Stepwise redesign of a two-helix minibinder against a tautomerase-family protein

The target is the tautomerase cis-CaaD-like domain-containing protein from Polynucleobacter, and the sequence used here may be one domain of it.

Target sequence: MATYSIYYAGVSLNTHQKFTLAQEVTKIHADVTGAEAYFAQVIFKELDLHDCFIGGVLLDQPHIFLSGQIRLGRSEQIKKQLLVEIEIAIQITTKLSSHQIWAYLDELTPSLMIEYGQILPSVGNDKAWFSTLPDSIQKKLTLLSS

The starting design is a minibinder of 79 residues.

Starting binder sequence: SPRRILRRLRGWRKYLEGKYKELKKEAKGTGDDDVKEDIEEYMENIREMLEKIKELIEIVKEELAEQEDDDGDDDDDDN

Structure prediction before any mutation:
Amino acid sequence: MATYSIYYAGVSLNTHQKFTLAQEVTKIHADVTGAEAYFAQVIFKELDLHDCFIGGVLLDQPHIFLSGQIRLGRSEQIKKQLLVEIEIAIQITTKLSSHQIWAYLDELTPSLMIEYGQILPSVGNDKAWFSTLPDSIQKKLTLLSS
Amino acid sequence: SPRRILRRLRGWRKYLEGKYKELKKEAKGTGDDDVKEDIEEYMENIREMLEKIKELIEIVKEELAEQEDDDGDDDDDDN
């Protein structure tokens, strides 16, 4: 249950790189948090390099910013591991160095999140919550996991 | 679970160590100084990734040791 937005400037990401990175970020999220993979969204947004500034100075080399929105309730260790693994996945895919990547996690109250038309449960309640969903929704989500 | 988390980190370490060794062979095998410099720069990135992964491994190992101590050992008391 998360959205990861990847903003990139001064570097091209082809369809294969986007596919690979979206799969890696989704797997990292699912494996590290225990959430089902179909609750992880990955969005890519190309930025014009001339619209990007750090320290008030126009960027003159490639840069990537990942903004992750996750449910509140993960431990500090889990959040640190998410950030480090995602940073490494970006570096492997793009060959950028760590100083060319910013990655932030925002924590959201689950009752302020809707996915698949359903308000999200607190962390740790996913299985019980899934069992309360309409049968048609459970069936759709089960097909996404296959 | 901390055990699954640790397994992921060890998988990253193995992958990155293998990548580093592969790049080292490529750097020795090239006669082009510009290509060699590019490879060596990427090797430095891999080494930095490894340092972060190794640090996380130690943190999770300490948490696992603390959890095992805190859980107690009820199996030995079932006599």

The binder sets two helices against the target. From its helix 1, R4 pairs with the target's D31, R8 pairs with D31 and E85, and W12 hydrogen-bonds to E85 while resting on I88. From its helix 2, M49 covers target residues I88, Q91 and I92, K52 pairs with E87, L56 lies against K80 and V84, and V60 sits beside Q77. Near the target's 95–98 loop, binder residues Y42 and N45 meet K95 and S97. Everything described here, structures and outcomes alike, is computed; no assay has tested whether any of these proteins binds. Each mutant is compared with the current lead, the best design so far, and replaces it only if predicted to be better.

The first mutant carries I5Y+Y15V+L56F, two substitutions in helix 1 and one in helix 2. The predicted affinity conferred by I5Y+Y15V+L56F roughly equals that of the current lead, which stays in place. In the lead, I5 touches target residues I78 and Q81 and its backbone hydrogen-bonds to Q81; Y5 keeps only the contact with Q81. V15 almost loses I92, as expected of a smaller side chain, and F56 keeps V84 but not K80. Elsewhere the binder's E55 loses its salt bridge with K80, while R8 gains E85 and L16 gains I92. These gains and losses may offset one another.

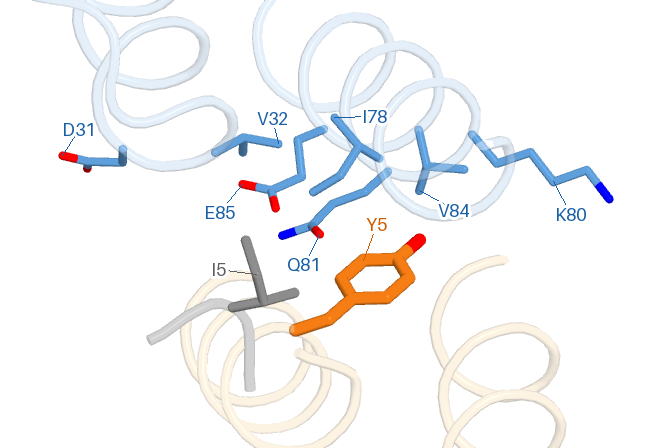
Close-up of I5Y, with the old side chain in gray, the new one in orange and target residues, including I78, Q81 and V84, in blue. Here and below, any dashes link polar atoms that lie close in one sampled model; a bond that most other predictions lack is treated as absent in the text.

The next mutant combines R4S+L16D in helix 1 with I53Y in helix 2. Regarding the target, the R4S+L16D+I53Y variant is predicted to be a far worse binder than the current lead, which is kept. In the lead, R4 forms a salt bridge with D31, L16 lies at the edge of I92, and I53 rests on I88. With the three substitutions the model finds no docking it trusts, so there are no new contacts to read. One likely contributor is that serine lacks the positive charge with which R4 meets D31, but the three changes cannot be separated.

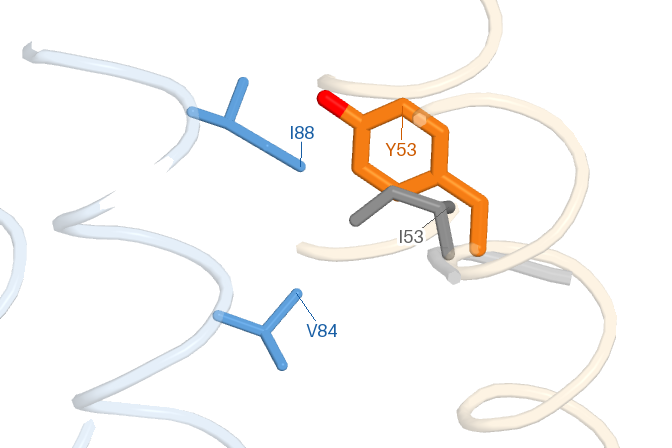
Close-up of I53Y, laid onto the earlier design's pose, near target residues V84 and I88.

The following mutant is R8I+Y15W+L56M. Given R8I+Y15W+L56M, the model expects binding that is greatly diminished, and the current lead stands. R8 is the most connected residue of helix 1: it pairs with the target's D31 and E85 and lies along I28, although K27, of like charge, is close by. Y15 rests on I92, and L56 on K80 and V84. Again no trustworthy docking emerges. Isoleucine has no charge to offer the two acidic residues, which may explain part of the loss; the shares of W15 and M56 remain unknown.

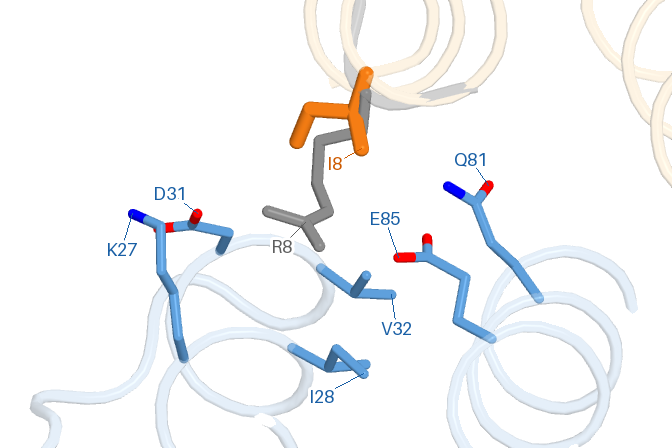
Close-up of R8I, laid onto the earlier design's pose, near target residues K27, D31 and E85.

Another mutant takes L9K in helix 1 together with E55N+V60F in helix 2. For the set L9K+E55N+V60F, the predicted standing is below the current lead, which is retained. L9 rests on the target's Q81, and K9 hydrogen-bonds to it instead. E55 pairs with K80, whereas N55 finds no steady partner. F60 stays beside Q77, as V60 does. R4 gains a side-chain hydrogen bond to the backbone of D31, but I5 loses I78 and L56 loses K80. The uncharged asparagine cannot replace the salt bridge to K80, yet the first mutant loses that bridge too without a predicted penalty, so the contacts leave the cause open.

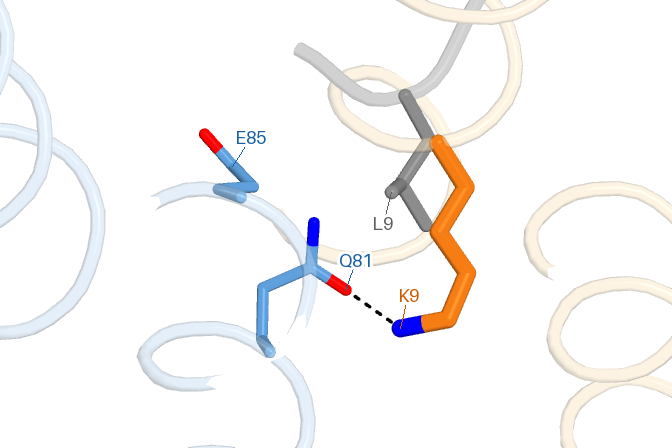
Close-up of L9K near target residues Q81 and E85.

A single substitution, E62A, comes next, in helix 2. The binder with E62A is predicted to match the current lead closely, and the lead does not change. Neither the glutamate nor the alanine has a steady contact with the target. With no partner at this position, losing the charge probably matters little to the interface.

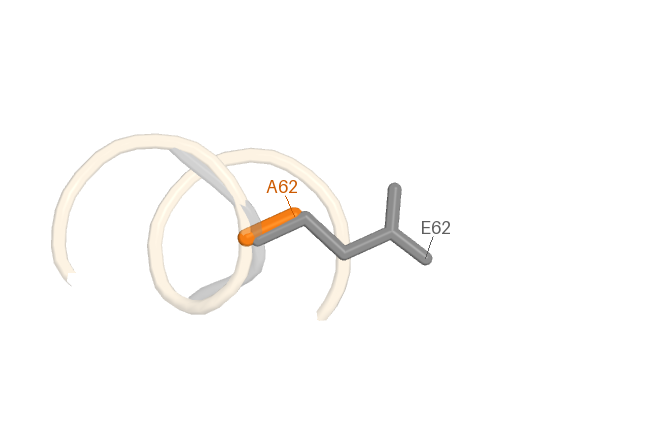
Close-up of E62A, where no target residue is close enough to be drawn.

Consider M49H, alone, in the middle of helix 2. It is predicted to hurt binding to the target severely, so the current lead remains. M49 spans the target's I88, Q91 and I92; H49 reaches E87 and I88 instead. Some neighbors gain contacts: L16 meets I88, I53 meets V84, and the side chain of N45 hydrogen-bonds to S98. These do not rescue the prediction. Histidine is more polar than methionine, and so probably suits the nonpolar surface of I88 and I92 less well.

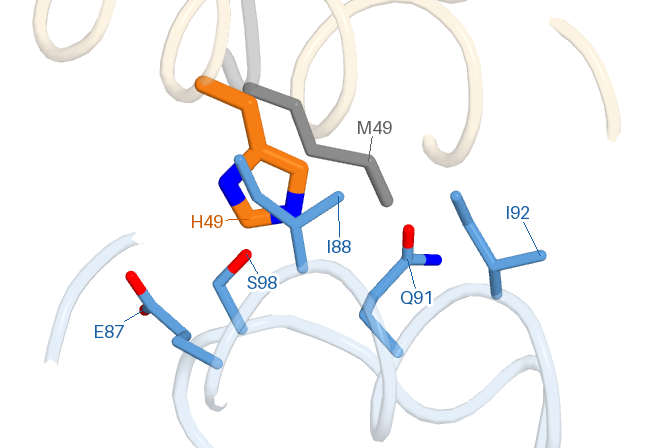
Close-up of M49H near target residues E87, I88, Q91, I92 and S98.

The next mutant, W12Y+L16V+M49N, changes three neighboring parts of the interface. The predicted affinity conferred by W12Y+L16V+M49N trails that of the current lead by a wide margin, and the lead is kept. The whole binder shifts on the target. Y12 still rests on E85 and I88, now with a side-chain hydrogen bond to the backbone of E85, and V16 moves onto I88. N49 keeps I88 and hydrogen-bonds to Q91 and S98, but loses I92. Y15 also leaves I92, though K19 reaches it. A polar asparagine in place of methionine is a plausible contributor, in line with M49H, but this set does not isolate it.

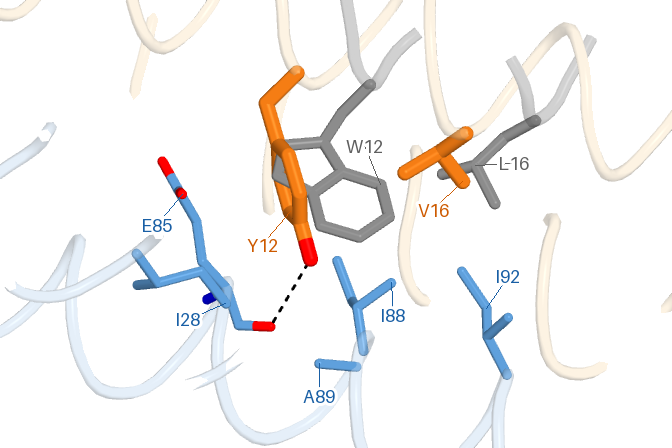
Close-up of W12Y and L16V near target residues I28, E85, I88, A89 and I92.

V35E is a single substitution near the start of helix 2. Regarding the target, the V35E variant is predicted to be about as good a binder as the current lead, which stays. Neither valine nor glutamate makes a steady contact there. The added negative charge has no target residue close enough to act on, which probably explains the small effect.

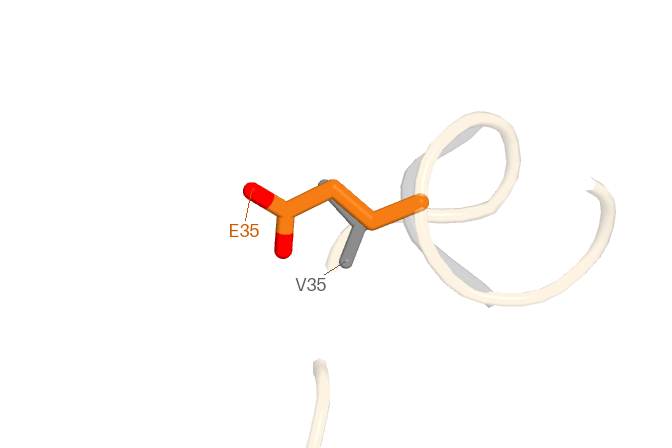
Close-up of V35E, where no target residue is close enough to be drawn.

V60N is also tested alone, toward the far end of helix 2. Given V60N, the model expects binding that is improved, and this mutant becomes the current lead. V60 rests against the target's Q77; N60 hydrogen-bonds to Q81. In helix 1, I5 moves from I78 and Q81 to D31, W12 adds A89, and the backbone of S1 hydrogen-bonds to the backbone of D31. A polar side chain probably suits this glutamine-lined edge better than valine does.

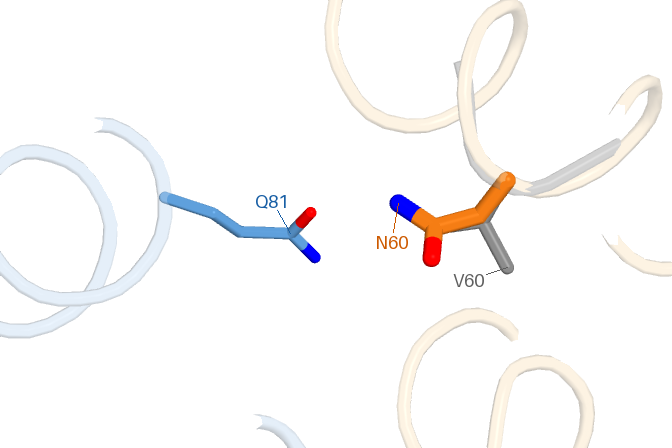
Close-up of V60N near target residue Q81, with the old binder laid onto the new pose.

On this new lead, the next mutant adds I5T+K36R+N45D. For the set I5T+K36R+N45D, the prediction places it above the current lead, and all three substitutions are carried forward. I5 lies against D31 and V32, while the smaller T5 only grazes them and E85. Residue 36 has no steady contact as lysine or arginine. N45 hydrogen-bonds to Q91 and to the backbone of L96 and rests on S97; D45 gives up the first two contacts but hydrogen-bonds to S97. L9 gains E85, and M49 strengthens its hold on I88. The contacts do not clearly explain the gain, and no one substitution can claim it.

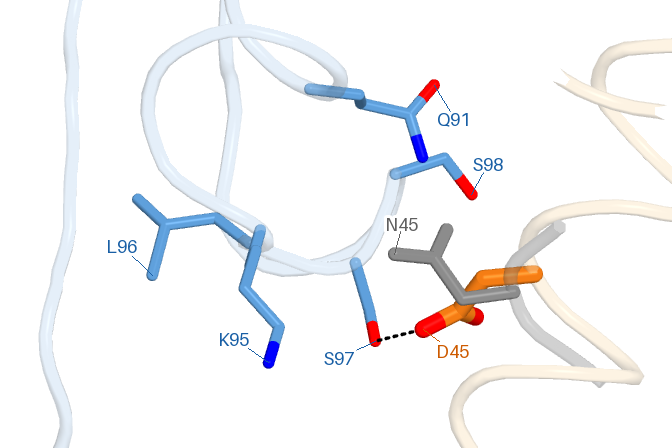
Close-up of N45D near target residues Q91, K95, L96, S97 and S98.

The next mutant places three rings along helix 2, Y42W+L56F+N60H. The binder with Y42W+L56F+N60H is predicted to underperform the current lead, which is retained. W42 keeps K95 and adds Q91, and F56 stays on Q81 and V84 just as L56 does. H60 preserves the hydrogen bond to Q81 and also rests against it. The only contact lost is that of I59 with Q77. This seems too little to explain the result, so the listed contacts leave it unresolved.

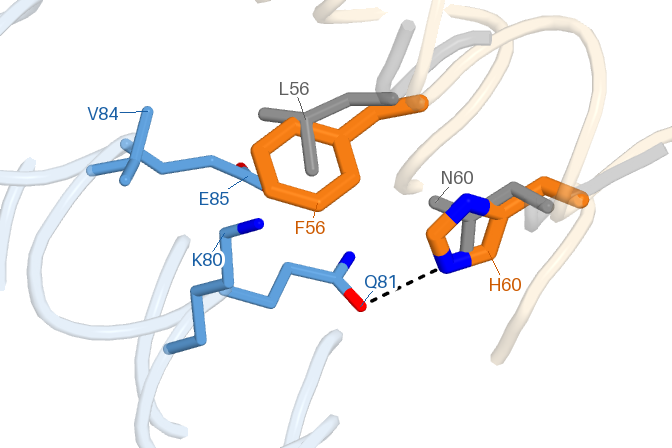
Close-up of L56F and N60H near target residues K80, Q81, V84 and E85.

A further mutant joins S1G, in the leading loop, to D45E+L56N in helix 2. Consider S1G+D45E+L56N together: the set is predicted to hurt binding to the target, and the current lead stays. G1 keeps the backbone hydrogen bond to D31. E45 still rests on S97, but its hydrogen bonds go to Q91 and the backbone of S98 rather than to S97. N56 only brushes Q81 and V84, where L56 rests firmly. Asparagine is smaller and more polar than leucine, a likely disadvantage beside V84, though the longer acid at 45 may also contribute.

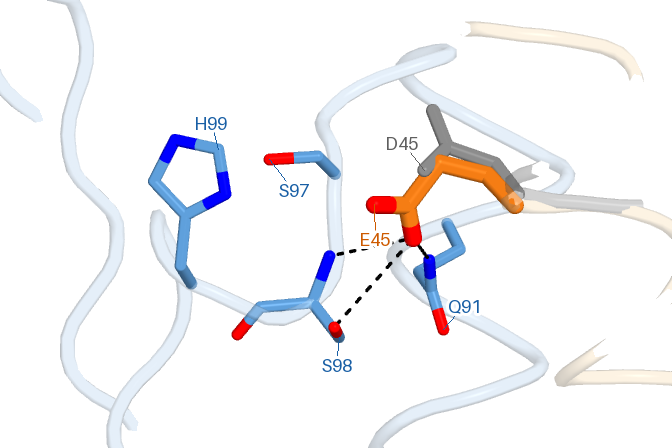
Close-up of D45E near target residues Q91, S97, S98 and H99.

I59M is a single substitution one residue before N60. The predicted affinity conferred by I59M about equals that of the current lead, which does not change. Both side chains rest against the target's Q77. They are both nonpolar and similar in size, which probably makes them interchangeable here.

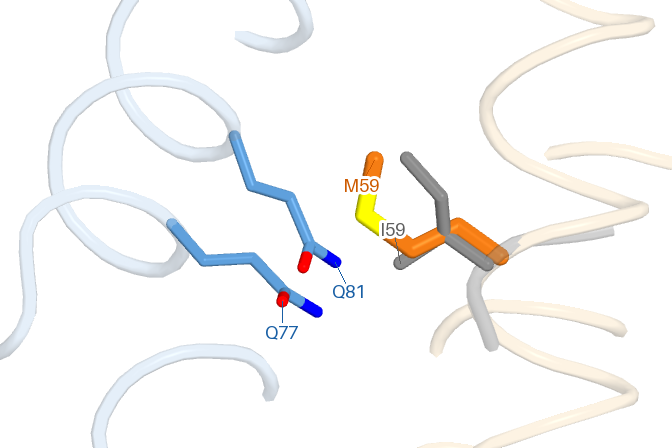
Close-up of I59M near target residues Q77 and Q81.

G72E lies in the loop region after helix 2. Regarding the target, the G72E variant is predicted to be about as good a binder as the current lead, which remains. Neither residue has a steady contact, so the new charge probably has little to act on.

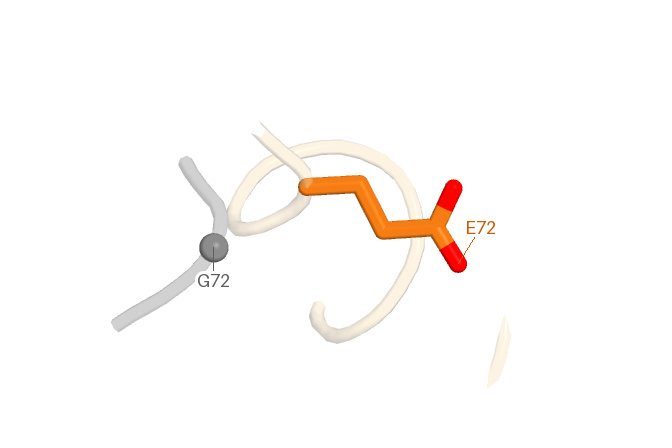
Close-up of G72E, with the old binder laid onto the new pose and no target residue close enough to be drawn.

K19E reverses a charge toward the end of helix 1. Given K19E, the model expects binding that is essentially unaltered, and the current lead is kept. K19 has no steady contact; E19 just reaches the target's K95. Opposite charges could attract, but so slight a contact probably adds little.

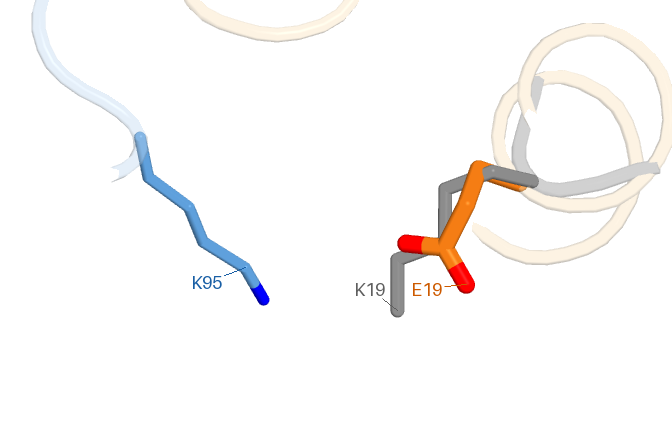
Close-up of K19E near target residue K95.

The next mutant is R8K+L16Q in helix 1 with K52T in helix 2. For the set R8K+L16Q+K52T, the prediction falls far below the current lead, which therefore stands. In the lead, R8 pairs with D31 and E85, L16 rests on I92, and K52 pairs with E87 while lying along V84. With all three replaced, no credible docking is found. Threonine cannot supply the charge that meets E87, a possible part of the loss, but K8 remains positive and the set does not separate the three effects.

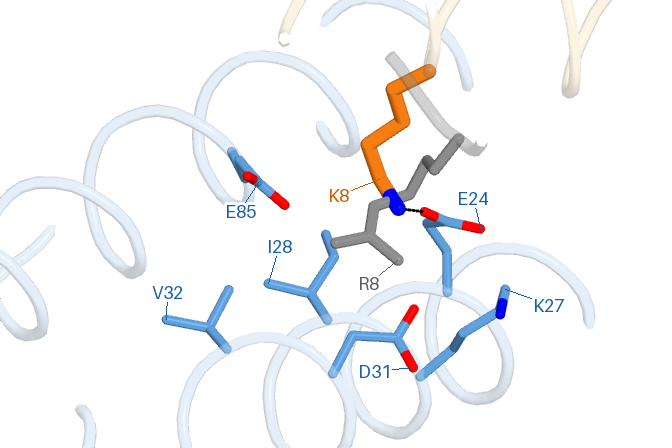
Close-up of R8K near target residues E24, K27, I28, D31, V32 and E85.

The overall best design is thus the lead carrying I5T+K36R+N45D+V60N relative to the start. It is predicted to bind better than the starting design, and its docking is modelled with confidence.

Final binder sequence: SPRRTLRRLRGWRKYLEGKYKELKKEAKGTGDDDVREDIEEYMEDIREMLEKIKELIEINKEELAEQEDDDGDDDDDDN

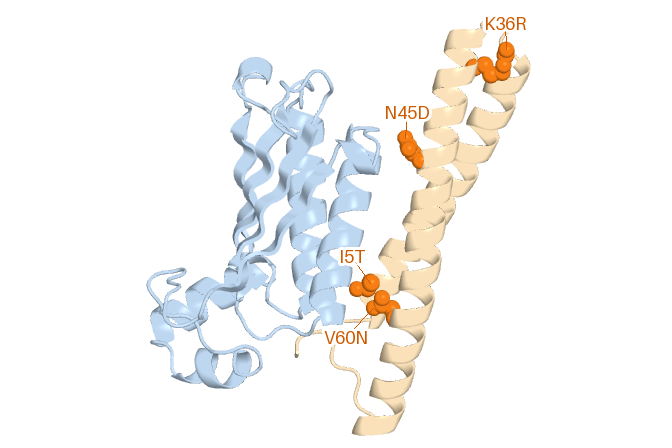
The whole final complex, with the target in pale blue, the binder in pale orange and the side chains that differ from the start as orange spheres.

What this target wants, as far as the predictions show, is a nonpolar center framed by matching charges. The center is the target's I88 and I92, covered by binder residues W12, L16, M49 and I53. The predictions favor keeping M49 in particular: histidine alone is strongly disfavored, and asparagine fares badly within a set. Polar or charged replacements at 16 appear only in sets that fail, so caution there is reasonable but unproven. At 56, leucine beside V84 remains the safe choice; phenylalanine gives mixed results in sets, and asparagine and methionine occur only in sets that fall behind.

Around this center, the acidic residues D31, E85 and E87 call for positive side chains, supplied by R4, R8 and K52. Every set that alters one of them is predicted to do far worse, although none isolates the cause. At the edge formed by Q77 and Q81, asparagine at 60 has the clearest support, since it is favored on its own; phenylalanine and histidine there appear only in weaker sets. By the 95–98 loop, Y42 and D45 serve in the best design, but the benefit of aspartate is entangled with I5T and K36R, and the longer glutamate appears in a weaker set.

Positions 19, 35, 62 and 72, with little or no contact, tolerate the single substitutions tried, and 59 accepts either isoleucine or methionine. The predictions therefore favor leaving the central and charged contacts intact, and looking for gains at the polar edges. They also caution against counting contacts alone, because some mutants gain them and are still expected to bind less well.